The antibody Fv studied here covers a surface made mostly of loops, edged by helix, on a DUF7668 domain-containing protein from Pseudomonadota. All structures and effects on binding described here come from computational prediction, not from experiments.

Target: MQSMDCAAVDLVKHVVELLVAGEFDAAAQVASYSRLSAEDIAEAIRSYGCILINPPSHVWQELDVISVAIAAQPTWSVVCNLWTLEEGRSDLSLVCTIAMPAGIDGPSIEIDGIYVR

Starting Fv: VH: EVQLQESGPSLVKPSQTLSLTCSVTGDSITDEIWSWIRKFPGNKLEYMGYIDYGGSAYYHPSLKSRISITRDTSKNQYYLQLNSVTTEDTATYYCASVSGDVWGAGTTVTVSS VL: DIVLTQSPATLSVTPGDSVSLSCRASQSLDKKVHWYQQKSHESPRLLIKYASTLLSGIPSRFSGSGSGTDFTLSINSVETEDFGMYFCQQWLKLPLTFGGGTKLEIK

The predicted pose of the binder on its target:
Amino acid sequence: MQSMDCAAVDLVKHVVELLVAGEFDAAAQVASYSRLSAEDIAEAIRSYGCILINPPSHVWQELDVISVAIAAQPTWSVVCNLWTLEEGRSDLSLVCTIAMPAGIDGPSIEIDGIYVR
Amino acid sequence: EVQLQESGPSLVKPSQTLSLTCSVTGDSITDEIWSWIRKFPGNKLEYMGYIDYGGSAYYHPSLKSRISITRDTSKNQYYLQLNSVTTEDTATYYCASVSGDVWGAGTTVTVSS
Amino acid sequence: DIVLTQSPATLSVTPGDSVSLSCRASQSLDKKVHWYQQKSHESPRLLIKYASTLLSGIPSRFSGSGSGTDFTLSINSVETEDFGMYFCQQWLKLPLTFGGGTKLEIK
């Protein structure tokens, strides 16, 4: 609802799981048109200086999502707080764009940044 | 005040499964990350793993093939299972908050035939 | 795994002495080291977080210092209740690891 498709949410979840696992090359590959290289992603996380953990499952029902209503295709801007062993919910956020391109089954994701709010 | 209490057998035979319970009072188990830590004879401490806010577990790589950490939120308890134990698993087992602020009293488990 | 080496293994002192306990890491930890005390028949007790931050309720005679690979726990004027084991723990990355401990005992 509001409302990214379940597949879109699962794609965000998958990217976060790769970040937590330290699989930065894989995370960048999932985001075919990432603005960040794997090295950029690794450095953003390393410079924050905390240990990433997987978010609790309720987070995936409560993502901060903005629909881009005038886009030619269904498109959402997503902000997902990352979670750390030290803090729980942290100020470090994954910012990404999800689209449902016409003629392609399933969502696409672009990693826009990893920022401290 | 948060309190932790370990319970379970004090003696386990080799090749069996060690099962321990940590009972948590004074806090909801979903509000913190909870750990299992053991202390071997000779005073060596090993961080075994944790269960997070959402019930997902992390395990020390050397134990990953035989450890399970789970919880029951309705009982406000979390659990350790360690399969295929040997005498090298003889230790005092502690439950603790991940931050290390709160620890249980510890329970000594001996693995012996 | 990050290895923490504590020295000395045993330190024998008289109450009133001031002491320093060493923890050395196999790689740089920045300041991500915690210190625990464990007295006989007790659970570990967290004393210091992030190399130098003393927890509430811990006596001011305890202090921590260091950065990188070399860390020190200092006790100014040891009291009889201070005897026991002391462990450092790294919080840089998983798995979290402990040092082998220093036993502080009465001479």
């Amino acid at each position: 609802m509001q409302s990214m498709d379940c597949a879109a949410v699962d794609l965000v979840k998958h990217v976060v799981e790769l970040l937590v696992a330290g699989e930065f090359d894989a995370a960048a590959q999932v985001a075919s048109y990432s603005r960040l290289s794997a090295e950029d992603i690794a450095e953003a996380i390393r410079s924050y200086g905390c240990i990433l953990i997987n978010p609790p499952s309720h987070v995936w029902q409560e993502l901060d999502v903005i629909s881009v209503a005038i886009a030619a295709q269904p498109t959402w801007s997503v902000v997902c707080n990352l979670w750390t062993l030290e803090e729980g919910r942290s100020d470090l956020s994954l910012v990404c764009t999800i689209a449902m391109p016409a003629g392609i089954d399933g969502p696409s994701i672009e990693i826009d940044g990893i920022y401290v709010r | 005040e948060v309190q932790l209490q370990e319970s379970g057998p004090s003696l386990v035979k080799p090749s069996q499964t060690l099962s321990l319970t940590c009972s948590v009072t004074g806090d909801s188990i979903t509000d913190e990350i909870w750990s299992w830590i053991r202390k071997f004879p000779g005073n060596k401490l090993e961080y075994m793993g944790y269960i997070d806010y959402g019930g997902s577990a992390y395990y020390h790589p050397s134990l990953k093939s035989r450890i399970s950490i789970t919880r029951d939120t309705s009982k406000n308890q979390y659990y350790l299972q360690l399969n295929s134990v040997t005498t090298e698993d003889t230790a005092t087992y502690y439950c603790a908050s991940v931050s290390g602020d709160v620890w249980g009293a510890g329970t000594t488990v001996t693995v012996s035939s | 795994d990050i290895v923490l080496t504590q020295s000395p293994a045993t330190l024998s002192v008289t109450p009133g002495d001031s002491v320093s306990l060493s923890c050395r890491a196999s790689q740089s930890l920045d300041k991500k080291v915690h210190w625990y005390q464990q007295k006989s028949h007790e659970s570990p007790r967290l004393l210091i977080k992030y190399a130098s931050t003393l927890l509430s309720g811990i006596p001011s005679r305890f202090s921590g210092s260091g950065s990188g690979t070399d860390f020190t726990l200092s006790i100014n004027s040891v009291e009889t209740e201070d005897f026991g084991m002391y462990f450092c723990q790294q919080w840089l990355k998983l798995p979290l690891t402990f040092g082998g401990g220093t036993k502080l005992e009465i001479k």

Numbering runs sequentially along each chain rather than following an antibody scheme. Each step mutates the parent, the best design so far, and is compared with it.

## Step 1: heavy-chain Y53N + light-chain L94I

This pair is predicted to be severely damaging. Heavy-chain Tyr53, in CDR-H2, lies against target Ile53, Pro56, Trp83 and Gly88, whereas the small, polar asparagine only grazes Trp83. In CDR-L3, light-chain residue 94 shifts from target Ile51 to Leu85. Lost nonpolar burial is a plausible cause, though either mutation could contribute.

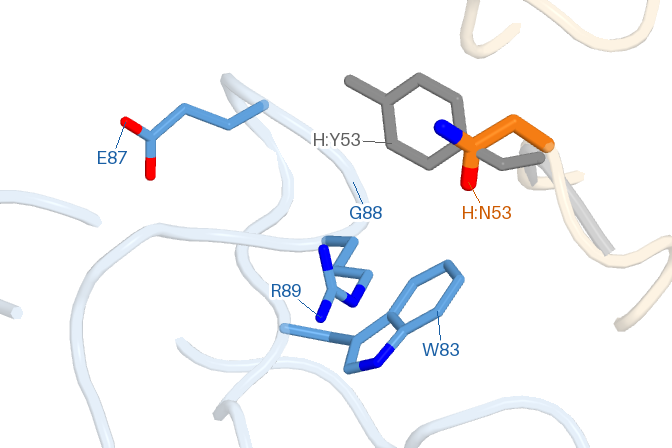
Heavy-chain Y53N near target Trp83 and Gly88, with the old side chain (gray) overlaid on the new pose, the new one orange and the target blue. These views use one predicted model apiece and draw its polar contacts as dashes; the discussion ignores those that don't recur across predictions.

## Step 2: heavy-chain Y53L + light-chain K93F + L96R

Predicted binding is greatly reduced, and the variant cannot be placed reliably. In the parent, light-chain Lys93 and Leu96 brush target Ile51, with Leu96 also near Leu85. Arginine may suit that greasy setting poorly, but no mutation is isolated.

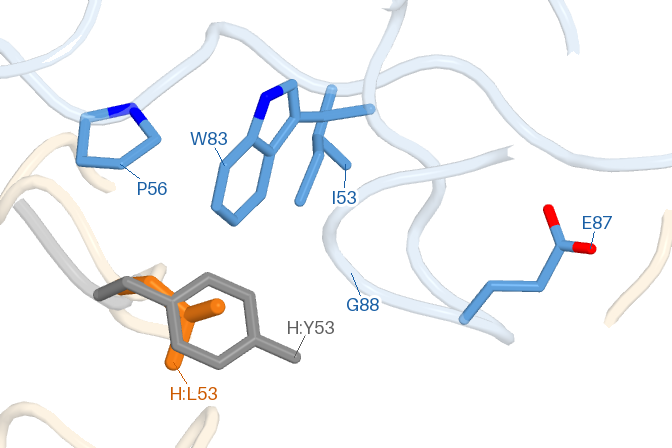
Heavy-chain Y53L overlaid on the parent's pose, near target Ile53, Pro56 and Trp83.

## Step 3: heavy-chain Y50Q

The variant is expected to be a weaker binder. Heavy-chain Tyr50 rests on target Leu85, while glutamine makes only glancing contact with it and Ile53. Light-chain Leu96 now presses on Leu85, but apparently cannot replace the broad aromatic face.

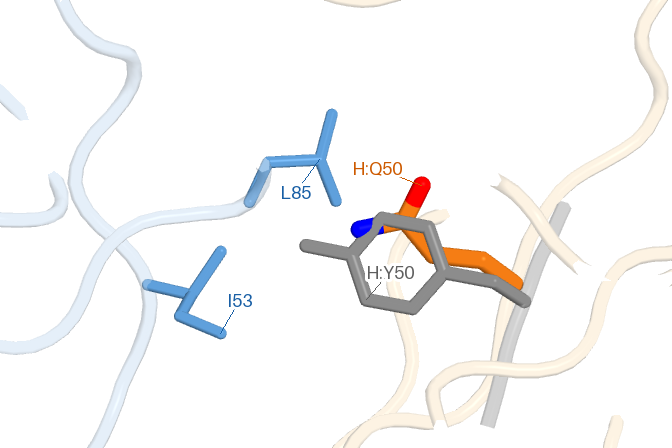
Heavy-chain Y50Q beside target Ile53 and Leu85.

## Step 4: light-chain K32Y + L92I + L96W

Together these are predicted to be very damaging, leaving the pose uncertain. Light-chain Lys32, in CDR-L1, hydrogen-bonds to the backbone of target Gly49, and light-chain Leu92 and Leu96 skim target Ile51. Losing the lysine's amine or crowding the interface with rings could each be responsible.

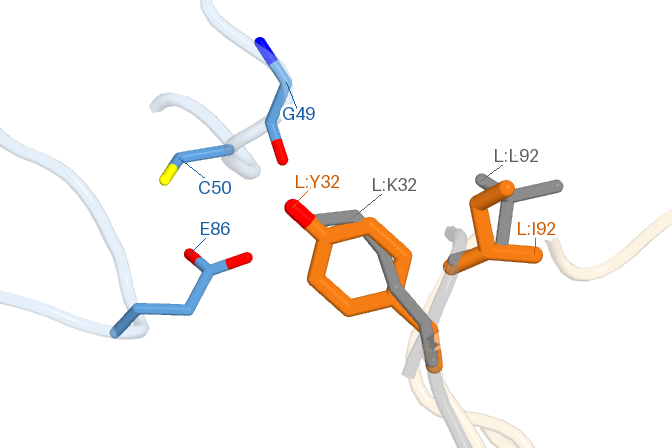
Light-chain K32Y + L92I overlaid on the parent's pose, near target Gly49, Cys50 and Glu86.

## Step 5: heavy-chain G54K + V98W + light-chain K93L

A far weaker binder is expected, with no dependable pose. Heavy-chain Gly54 sits close to target Pro56, heavy-chain Val98 in CDR-H3 meets target Leu85, and light-chain Lys93 is peripheral. Both heavy-chain mutations add considerable bulk where space may be scarce.

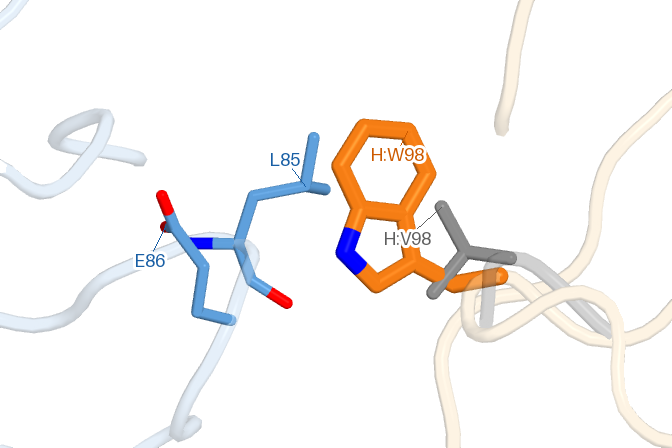
Heavy-chain V98W overlaid on the parent's pose, beside target Leu85 and Glu86.

## Step 6: heavy-chain G54R + light-chain K32V + L92M

Predicted binding is sharply reduced, and the placement is again unreliable. A long side chain replaces the glycine near target Pro56, valine cannot make the lysine's hydrogen bond to target Gly49, and methionine alters a marginal contact with target Ile51. Their effects cannot be separated.

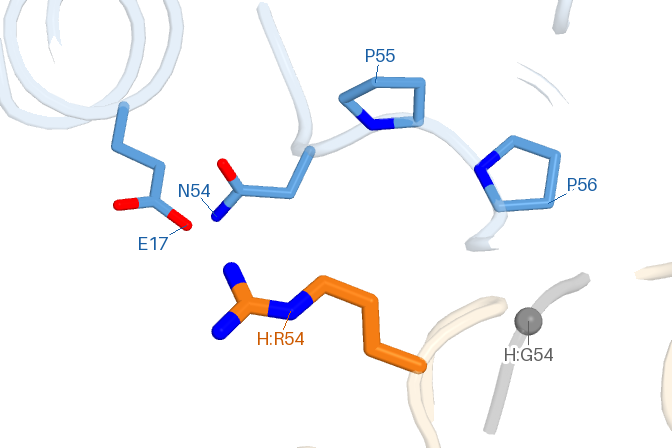
Heavy-chain G54R near target Asn54, Pro55 and Pro56.

## Step 7: heavy-chain D52Y

This single mutation is predicted to be highly damaging. Heavy-chain Asp52 only grazes target Asn54, and the tyrosine settles against target Ile53. The new contact does not explain the loss; perhaps this spot needs a small polar group. The starting Fv remains the parent.

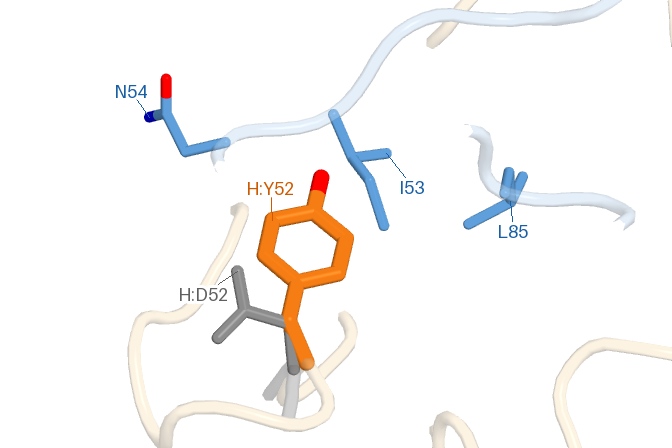
Heavy-chain D52Y among target Ile53, Asn54 and Leu85.

## Step 8: heavy-chain Y53L + light-chain D30R + W91F

Predicted binding is improved, and this variant becomes the parent. Heavy-chain Leu53 gives up target Gly88 but keeps Ile53, Pro56 and Trp83. Heavy-chain Ile33 and Asp52 now also lean on target Ile53, and Asp52 hydrogen-bonds to the backbone of target Asn54.

Light-chain Arg30 reaches lightly along target Arg46 to Gly49, where aspartate made no lasting contact. Light-chain Phe91 retains the tryptophan's partners, target Leu85 and Glu86. Smaller side chains may let CDR-H2 seat more closely, but credit belongs to the set: Y53L fared poorly in different company in step 2.

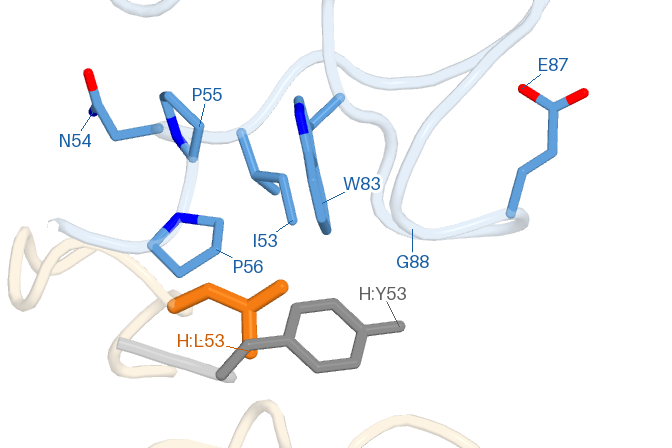
Heavy-chain Y53L against target Ile53, Pro56 and Trp83.

## Step 9: heavy-chain L53W + V98I + light-chain R30Q

The combination is expected to give a much weaker binder. Heavy-chain Trp53 regains target Gly88 and heavy-chain Ile98 stays on target Leu85, but light-chain Gln30 has no steady contact. Heavy-chain Ile33 and Asp52 stop packing against target Ile53, and the hydrogen bond from Asp52 to the target Asn54 backbone disappears. The large ring may prop the loop away.

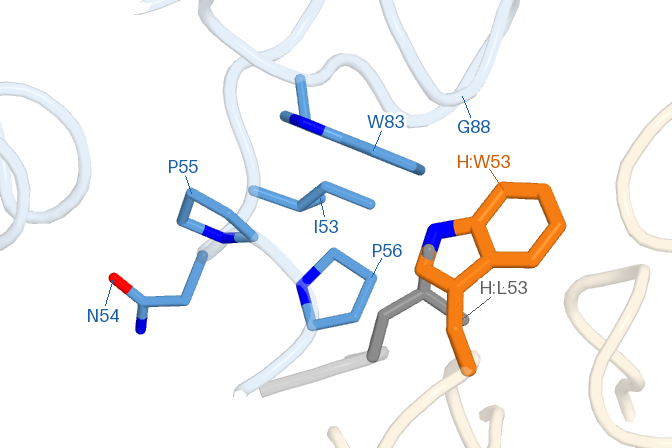
Heavy-chain L53W near target Ile53, Pro56, Trp83 and Gly88.

## Step 10: heavy-chain I33L + A57T + light-chain F91W

These mutations are predicted to be strongly damaging. In CDR-H1, heavy-chain Leu33 keeps target Ile53 but loses Leu85. Heavy-chain residue 57 makes no stable contact either way, and light-chain Trp91 touches the same residues as phenylalanine. Heavy-chain Asp52 and Leu53 slip off target Ile53, and heavy-chain Gly54 loses a backbone hydrogen bond with target Asn54, suggesting that changes elsewhere can unseat CDR-H2.

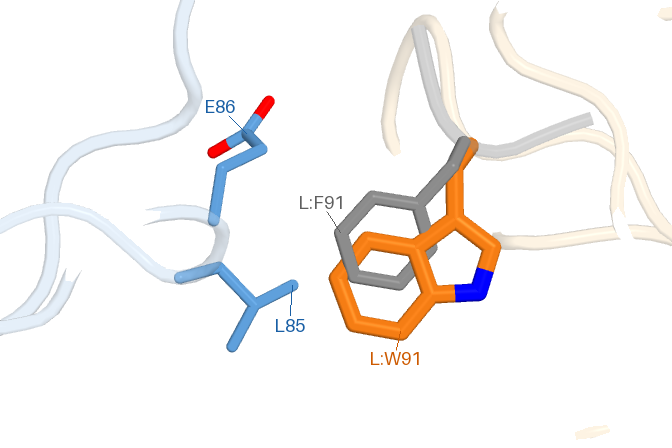
Light-chain F91W beside target Leu85 and Glu86.

## Step 11: heavy-chain V98H + light-chain F91L

Here predicted binding is heavily reduced. Heavy-chain His98 still meets target Leu85, though with a more polar surface. Light-chain Leu91 leaves that leucine and merely skims target Ile51 and Glu86. An aromatic ring may be needed to fill this space, but the histidine could share the blame.

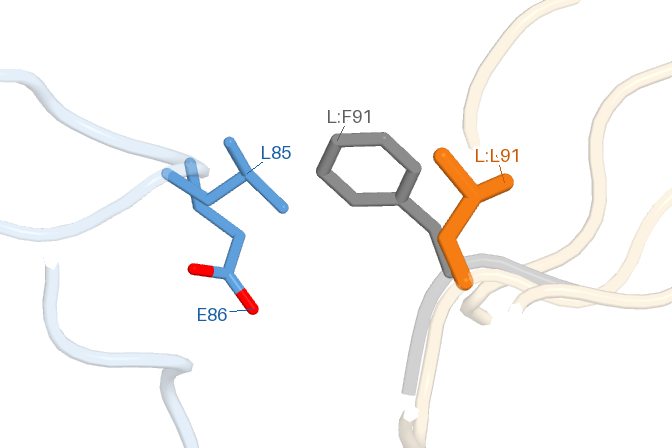
Light-chain F91L near target Leu85 and Glu86.

## Step 12: heavy-chain D52F

A much weaker binder is expected, and no trustworthy pose emerges. In this parent, heavy-chain Asp52 nestles against target Ile53 and Asn54, hydrogen-bonding to the asparagine's backbone and side chain. Phenylalanine can form neither bond. Together with D52Y, this suggests the site prefers a compact hydrogen-bond acceptor to a ring.

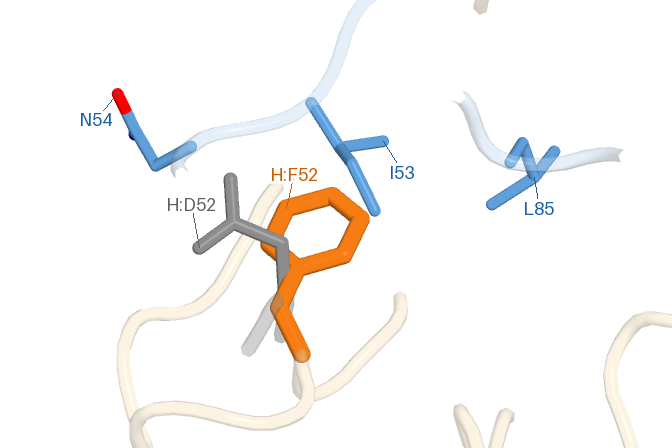
Heavy-chain D52F near target Ile53, Asn54 and Leu85.

## Step 13: light-chain L92G

This mutation is predicted to be advantageous and is carried forward. Leucine and glycine both make only faint contact with target Ile51, so the contacts do not explain the gain. Glycine may let CDR-L3 adopt a more comfortable shape.

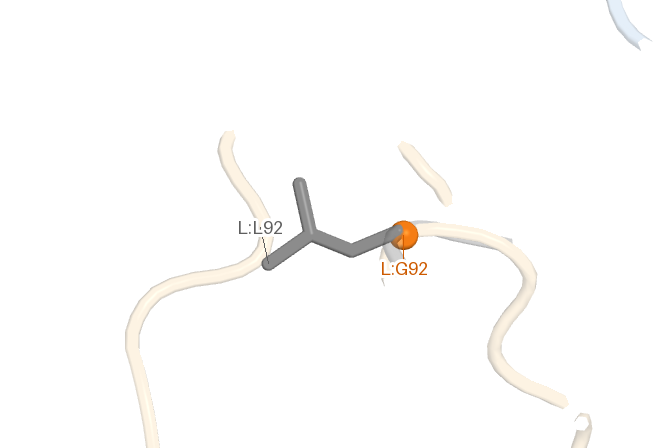
Light-chain L92G, with no target residue close enough to be drawn.

## Step 14: heavy-chain I33V + light-chain L29V

The pair is expected to make a stronger binder, and it joins the parent. Heavy-chain Val33 lets go of target Ile53 but keeps Leu85, the reverse of leucine in step 10. Light-chain residue 29 has no persistent target contact before or after. The benefit may be an indirect adjustment of fit from either mutation.

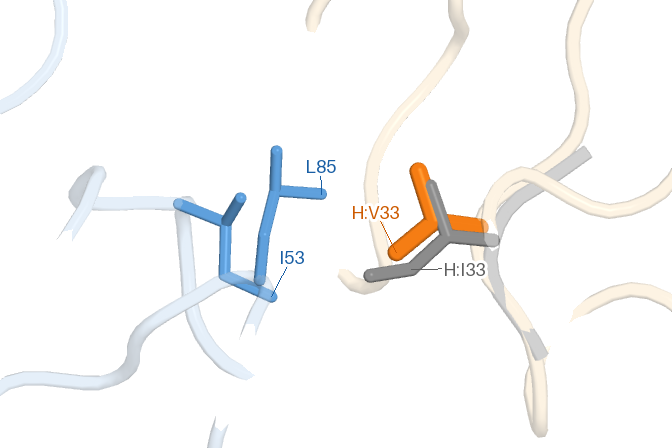
Heavy-chain I33V beside target Ile53 and Leu85.

## Step 15: heavy-chain G54S

Predicted binding is reduced, so the parent is kept. Heavy-chain Gly54 forms backbone hydrogen bonds with target Asn54 and Pro55. Serine simply rests against Asn54, and heavy-chain Ser56 also loses its hydrogen bond to that residue. Glycine probably permits a close approach or backbone geometry that side chains hinder, consistent with the lysine and arginine variants.

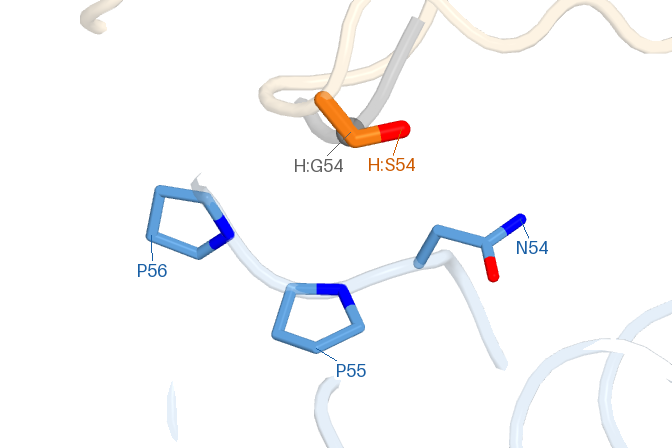
Heavy-chain G54S near target Asn54, Pro55 and Pro56.

## What the predictions favor

The best design comes from step 14 and carries heavy-chain I33V + Y53L and light-chain L29V + D30R + W91F + L92G. Its interface is confidently modelled, and it is expected to be a far stronger binder than the starting Fv.

Final Fv: VH: EVQLQESGPSLVKPSQTLSLTCSVTGDSITDEVWSWIRKFPGNKLEYMGYIDLGGSAYYHPSLKSRISITRDTSKNQYYLQLNSVTTEDTATYYCASVSGDVWGAGTTVTVSS VL: DIVLTQSPATLSVTPGDSVSLSCRASQSVRKKVHWYQQKSHESPRLLIKYASTLLSGIPSRFSGSGSGTDFTLSINSVETEDFGMYFCQQFGKLPLTFGGGTKLEIK

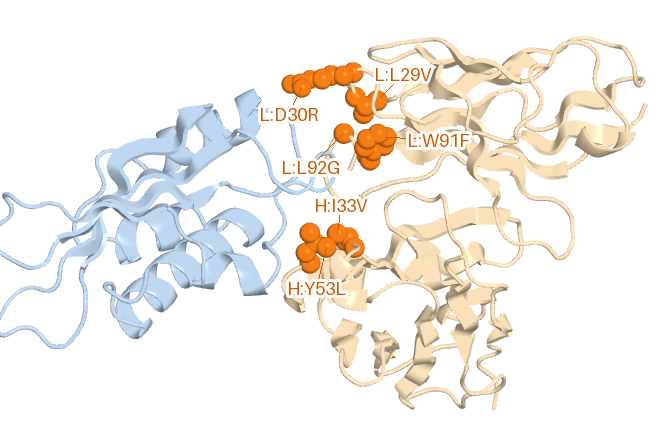
The final complex, with the target pale blue, the binder pale orange and side chains that differ from the start as orange spheres.

The predictions favor nonpolar cover for target Leu85, supplied by heavy-chain Val33, Tyr50 and Val98, and a medium-sized hydrophobe, heavy-chain Leu53, against target Ile53, Pro56 and Trp83. Around target Asn54 they favor small hydrogen-bonding partners: heavy-chain Asp52, Ser56 and the backbone of Gly54.

On the other side, light-chain Lys32 hydrogen-bonds to target Gly49 and forms a salt bridge with Glu86. Light-chain Phe91 rests on that glutamate, light-chain Leu94 covers target Ile51, and glycine is preferred to leucine at light-chain 92.

The clearest things to avoid are aromatic rings at heavy-chain 52, a side chain at heavy-chain 54 and replacing the ring at heavy-chain 50 with glutamine. Added bulk at heavy-chain 53 or 98 and loss of light-chain Lys32 also look unfavorable, though these were tested only in combinations. Overall, the predictions favor a close fit of CDR-H2 over larger side chains.